# Side-chain chemistry of a minibinder against a CdiI immunity protein

The binding site on this CdiI immunity protein domain-containing protein from Xanthomonadaceae mixes aromatic side chains with acidic residues and a polar loop. A binder has to cover the nonpolar surfaces while replacing the hydrogen bonds that neighboring polar groups would otherwise make to water. All structures and binding effects described here are computed, and none has been checked by experiment.

Target sequence: MDHRAAILAKLASFDEPTAPLIDELRSMGWDWTGEPLLVLTAEHFLTVMDRFLSGRLTADQVEEWAENLEQREDVGFASGKEELLDEMLFFLANPSINYGITQESVSRLRQRLLEG

Starting binder, a helical protein of 69 residues: MRRLIKRLEKFKEEGNDVAFFIYMFKVLYKLAYESGNEDILDLIKKVESIINPDVIIELVEKLYEKLIQ

A model of the two together, with the target as the first chain:
């Protein structure tokens, strides 16, 4: 596995401190051509949402997770769900310009993800 | 940067200038920091004094075209 791809996978799973991971990505440079090394899936989102709803993650942590992955050329979305997952990532990364990350809002997003 | 352009166009169409500028600076600053790209820093300096969303989007598009080749 490409080292950059391994770091991106760790950001997506959100099981370890992210600051060192971001520092490593910065040292490796940025690929503007847009070929994804990580493809975000519904399962990535459901895992984070379930951890939030069960109290294992805070709203700030969910925002951190989403912001770390948003607007990266090397991160893509699962085929057939691109628009849905892109919008969910945008919402979770930007609570200050959207409605916040709450039990109600995350439950609503989770239901949309399961339906569609 | 394609996703940035798409969202800026949406905020412009909605007339939501506050979201337009907040999101634009947040993303450009993030990209400059994480990529280390000096052209993005230069873009940030240019757009700080521009209030016309159409002009801003054009500048972002030109930089994106440069960055991908």

Each candidate is compared with the parent sequence, meaning the best design up to that point. All substitutions are in the binder, and residues of the other chain are marked as target residues.

## Contacts around target Q71 and F90

The first candidate, L4→K + L67→Y, is predicted to bind far more weakly than the starting design. In the parent, L4 in helix 1 makes a backbone hydrogen bond to target Q71, and L67 in helix 4 lies against target W32. Both leucines give way to more polar residues, but the complex cannot be modeled reliably, so the contacts offer no explanation.

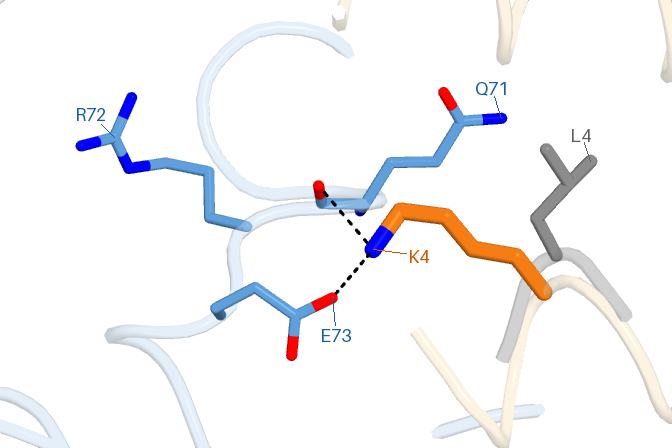
L4→K beside target Q71, R72 and E73, with the old side chain gray, the new one orange and target residues blue. The close-ups each come from a single predicted structure, whose polar contacts are dashed; the text follows the consensus of the predictions, so the two can differ.

Y23→Q + L67→D is also far inferior by the score. Y23, in helix 2, hydrogen-bonds to target E70 and Q71 and rests against target E70, F90, N94 and I97. No dependable binding geometry emerges for the candidate. Losing this broad aromatic surface and placing a charge beside target W32 are both plausible costs.

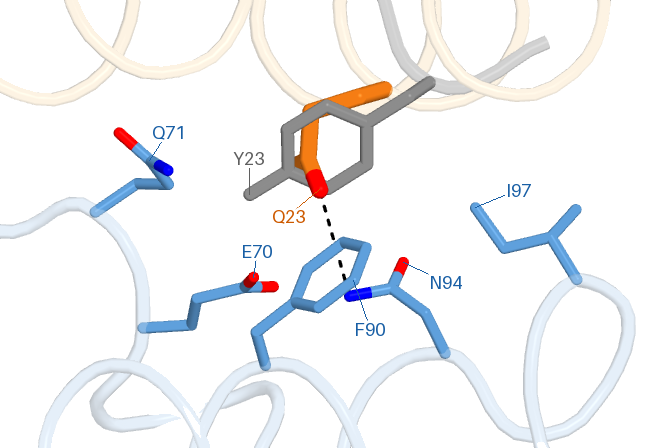
Y23→Q with target E70, Q71, F90, N94 and I97.

With R7→K + Y23→S, predicted binding is much weaker. R7 in helix 1 forms salt bridges with target D86 and E87, bonds to the D86 backbone and touches target F90, whereas lysine keeps only the D86 bridge. Serine retains just the hydrogen bond to target Q71, and the binder's N-terminal contacts rearrange. A small hydroxyl side chain probably cannot replace the tyrosine ring.

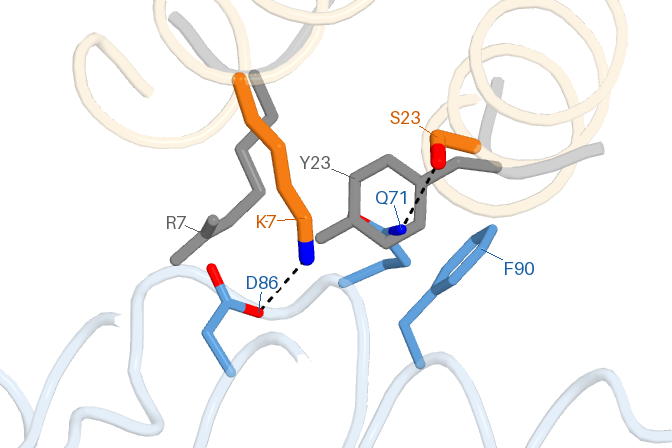
Y23→S + R7→K with target Q71, D86 and F90, the old binder superimposed on the new pose.

L4→Y + K30→Q is predicted to bind much more weakly. The parent's K30, in helix 2, donates hydrogen bonds to the backbone of target E67 and E70, a role for which glutamine is shorter and lacks the charge. The tyrosine adds bulk near target Q71. The candidate's placement is too uncertain to show which change matters.

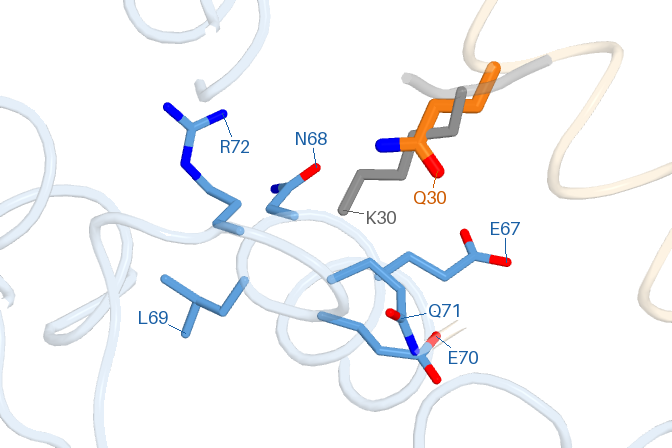
K30→Q beside target residues E67 through R72.

F11→M + V27→I is superior by the score and becomes the parent sequence. M11 in helix 1 contacts target F90 as the phenylalanine did, and I27 in helix 2 stays against target Q71. Elsewhere, A19 gains contact with target I97 and Y33 adds a hydrogen bond to target R26, while R7 loses its bond to the target D86 backbone. A flexible methionine and a slightly larger branched residue may let the helices settle better, though their contributions cannot be separated.

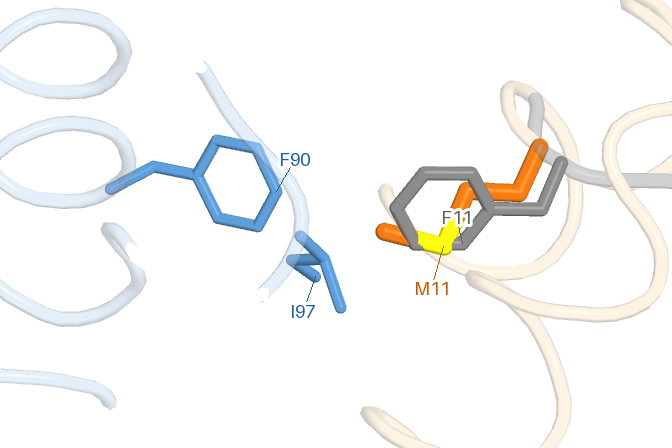
F11→M with target F90 and I97.

## The patch at target W30 and W32

Predicted binding is far weaker for S35→M + I40→V. At the end of helix 2, methionine touches target W30 and W32 just as serine did, but the shorter valine in helix 3 loses isoleucine's contact with W32. L31 also leaves target W32, I68 leaves target T33, and Y33 loses its added hydrogen bond. The pair appears to disturb the fit across this patch.

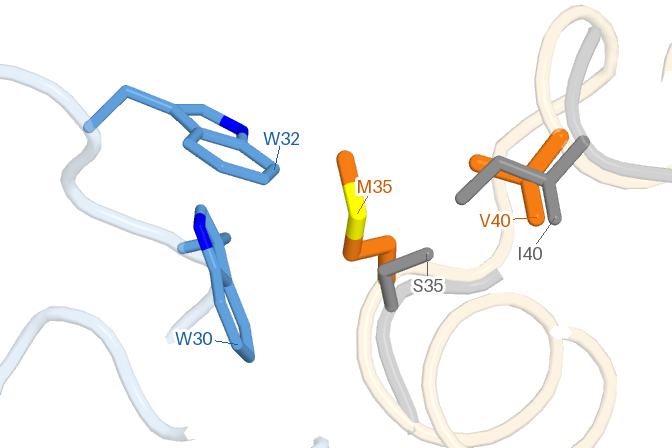
S35→M + I40→V with target W30 and W32.

L31→F + E34→M, both in helix 2, is predicted to bind more tightly and is carried forward as the new parent. F31 keeps leucine's contacts with target W30 and W32 and also reaches target Q71. M34 gives up glutamate's salt bridge to target R72, stays on target W30 and extends to target I22 and R26. R7 regains its backbone bond, while S35 loses contact with target W32. Wider nonpolar coverage seems to outweigh the lost ion pair, although neither substitution is tested alone.

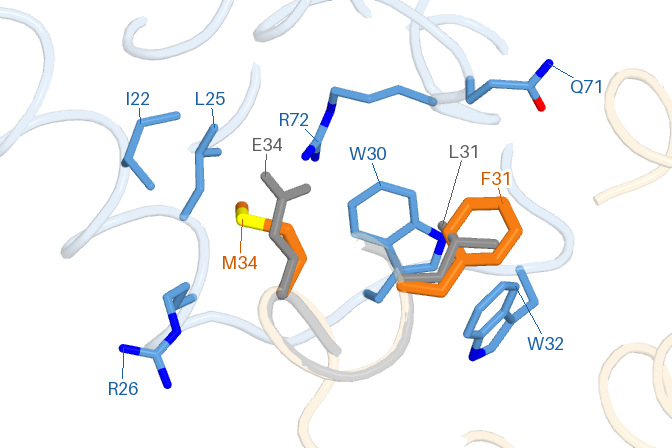
E34→M + L31→F with target I22, L25, R26, W30, W32, Q71 and R72.

## Binder helix 2 and the target's polar center

I27→G + E48→S is far inferior to this parent by the score. Glycine only grazes target Q71, which isoleucine covered, and position 48 in helix 3 makes no lasting target contact with either residue. L4 loses its bond to target Q71, and M1 and F31 come away from target W32. Glycine probably leaves a gap and loosens helix 2, though serine could also affect the fold.

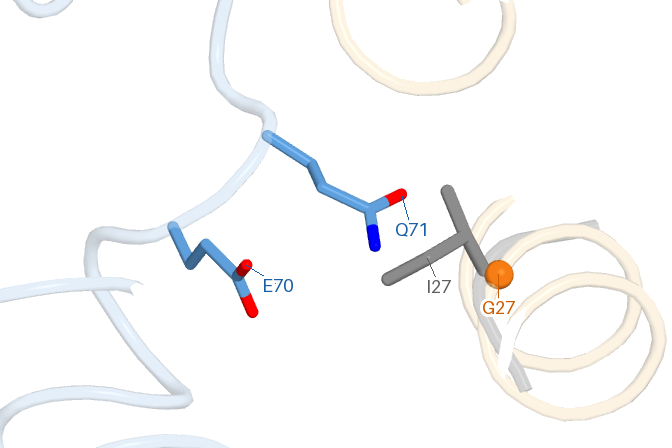
I27→G with target E70 and Q71.

The candidate M1→L + K26→F is predicted to bind far more weakly. K26 in helix 2 lies along target E67 and hydrogen-bonds to target N94 and the target A93 backbone. Phenylalanine, which has no side-chain donor, keeps only the E67 contact. At the N-terminus, leucine loses methionine's contact with target W32 and its backbone bond to target E73. Either loss could contribute.

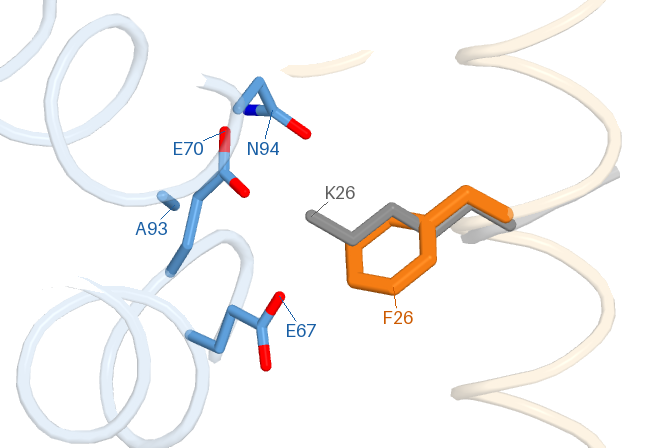
K26→F with target E67, E70, A93 and N94.

For Y23→E + K26→R, predicted binding is again much weaker, and no reliable complex is obtained. Glutamate removes the ring that spanned target F90 and I97 and would bring negative charge near target E70. Arginine preserves the charge at position 26 but may not reproduce lysine's bonding geometry. Both explanations remain tentative.

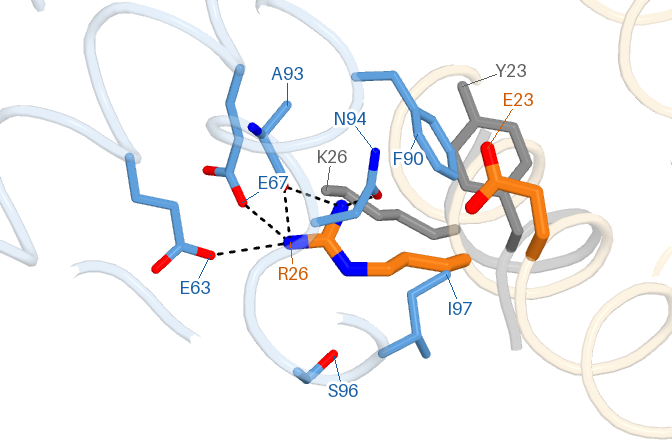
Y23→E + K26→R with target E63, E67, F90, A93, N94, S96 and I97.

## The edges of the interface

Y33→W + N37→S leaves predicted binding essentially unchanged, and the parent is retained. In helix 2, W33 preserves the backbone hydrogen bond and packing with target R26 but loses tyrosine's additional hydrogen bond, which therefore looks dispensable. In the following loop, N37 only brushes target W32, and serine has no persistent contact.

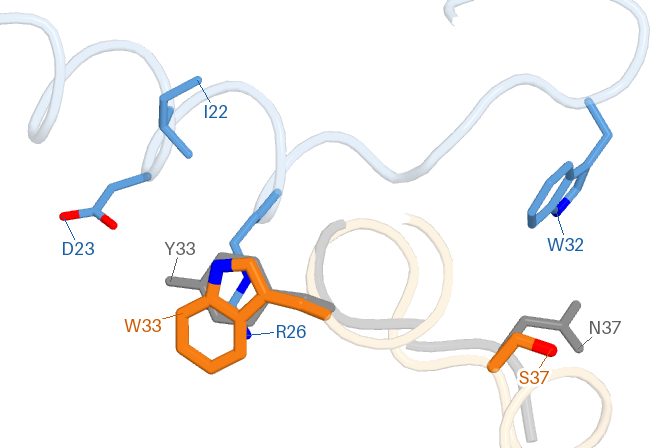
Y33→W + N37→S with target I22, D23, R26 and W32.

K10→E + L67→F is level with the parent by the score and is not adopted. Charge reversal in helix 1 removes K10's salt bridge to target E87, and R7 loses its own, while K6 picks up one with target D86. The acidic edge thus seems to accept alternative partners. F67 rests on target W32 as leucine did, consistent with a position that accommodates fully nonpolar side chains.

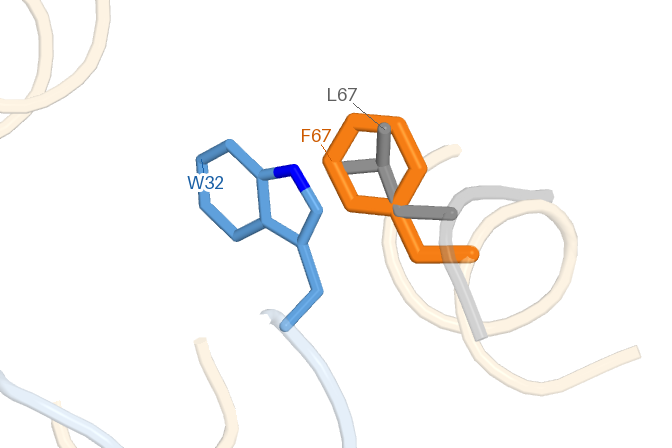
L67→F against target W32.

R3→K + K26→Y is predicted to bind much more weakly. Lysine in helix 1 keeps arginine's hydrogen bonds to the backbone of target R72 and V75, but leans on R72 instead of target F77. Y26 loses lysine's hydrogen bonds and makes only marginal contact with target E67, E70 and N94. M1 and F31 also leave target W32. As with phenylalanine, a ring seems poorly suited to position 26.

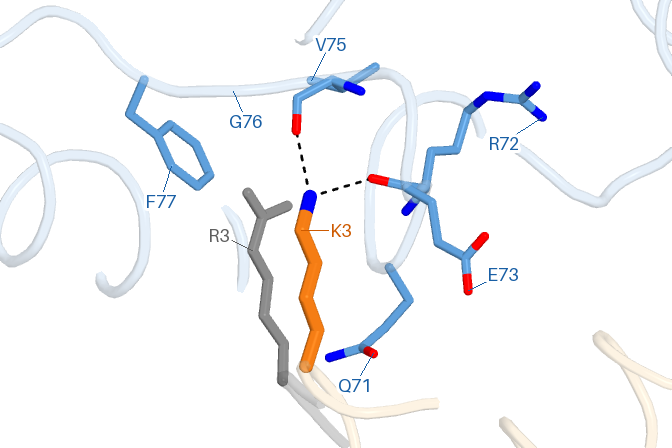
R3→K with target Q71, R72, E73, V75, G76 and F77.

A19→L + N37→Y is far inferior by the score. Leucine in helix 2 touches target I97 as alanine did, but binder I22 loses its contact with that residue. Y37 finds no stable partner, and S35 separates from target W30. The added bulk may shift helix 2, although these modest contact changes do not fully explain so large a drop.

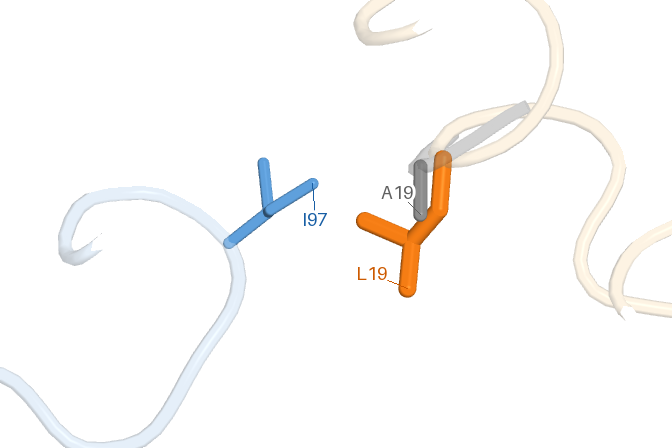
A19→L beside target I97.

## Binder helix 1 and the flanking contacts

Predicted binding is about the same with R7→W + M11→I, so the parent stands. Tryptophan replaces arginine's salt bridges with a hydrogen bond to target D86 and packing across target D86, E87 and F90, while I11 maintains the F90 contact. K10 loses its salt bridge, but K6 pairs with target E83 and D86, and K26 with target E70. These gains may offset the lost charge.

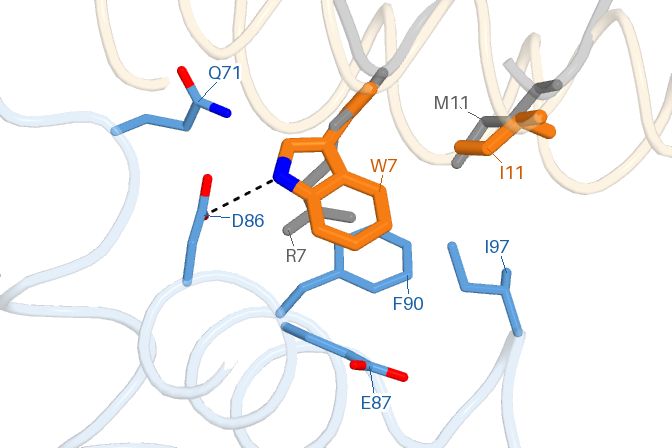
R7→W + M11→I with target Q71, D86, E87, F90 and I97.

R3→N + K30→Y is predicted to bind far more weakly. Asparagine gives up the contacts with target R72, V75 and F77 and bonds to target D86 instead. Tyrosine lies against target W30, Q71 and R72 and hydrogen-bonds to R72, but lysine's bonds to the target E67 and E70 backbone disappear. The new packing may be a poor substitute for an ammonium group directed at backbone carbonyls.

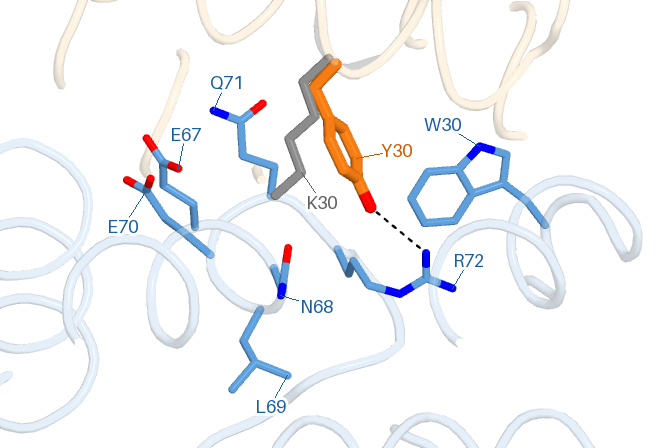
K30→Y with target W30 and residues E67 through R72.

By the score, Y33→E + I68→H is much inferior. Glutamate forms a salt bridge with target R26 in place of tyrosine's packing and hydrogen bonds. Histidine in helix 4 loses isoleucine's contact with target T33, and M1 and F31 lose target W32. Charge pairing apparently fails to make up for the lost contacts.

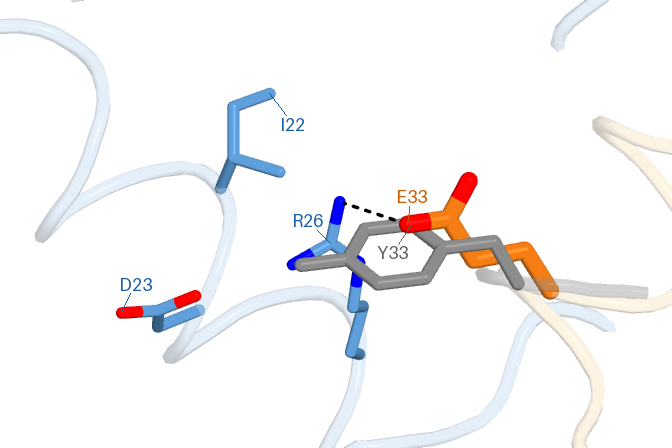
Y33→E with target I22, D23 and R26.

R3→S + R7→Q makes little difference to predicted binding and does not replace the parent. Serine trades the contacts with target R72, V75 and F77 for a hydrogen bond to target Q71. Glutamine retains only the contact with target F90, and K10's salt bridge is lost too. Since both arginines can go, the earlier large drops involving them more likely arise from the accompanying substitutions at positions 23, 26 and 30.

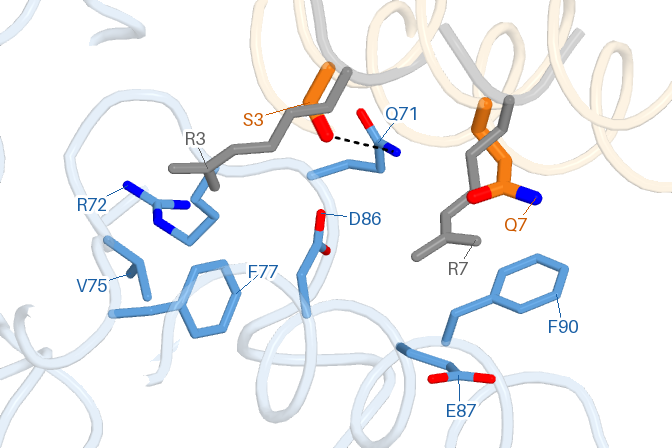
R3→S + R7→Q with target Q71, R72, V75, F77, D86, E87 and F90.

## The complete interface

The best design carries F11→M + V27→I + L31→F + E34→M. It is far superior to the starting design by the score, and its interface is modeled with confidence.

Final sequence: MRRLIKRLEKMKEEGNDVAFFIYMFKILYKFAYMSGNEDILDLIKKVESIINPDVIIELVEKLYEKLIQ

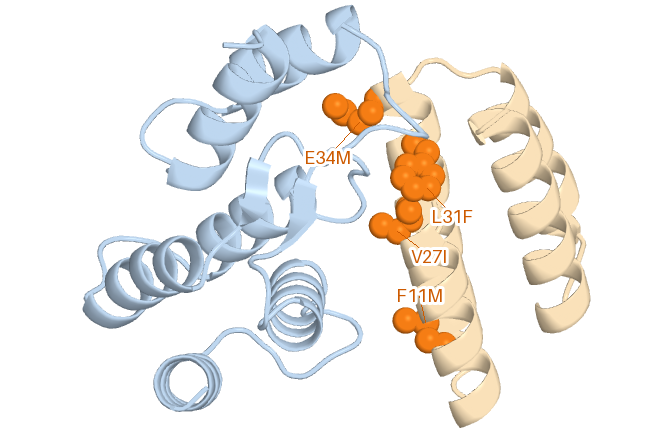
The final complex, with the target pale blue, the binder pale orange and side chains that differ from the start as orange spheres.

## What the target wants from a binder

The predictions favor an interface carried by binder helix 2, although paired substitutions make each positional preference an inference. Position 23 suits a tyrosine, which combines packing on target F90 and I97 with hydrogen bonds to target E70 and Q71. Positions 26 and 30 suit lysines that donate hydrogen bonds to the target backbone. Nonpolar residues are favored around them: isoleucine at 27 against target Q71, phenylalanine at 31 and methionine at 34 on the tryptophan patch, and methionine or isoleucine at 11 on target F90. M1, I40 and leucine or phenylalanine at 67 complete the cover of target W32, and position 33 accepts tyrosine or tryptophan against target R26.

The salt bridges from helix 1 appear replaceable, and positions 3, 7 and 10 tolerate quite different chemistry. The predictions argue against removing the ring at 23, replacing the lysines at 26 or 30, or putting glycine at 27. They also suggest avoiding extra bulk at 19 and 35, and smaller or more polar residues at 40, 67 and 68, where the binder meets target W32 and T33.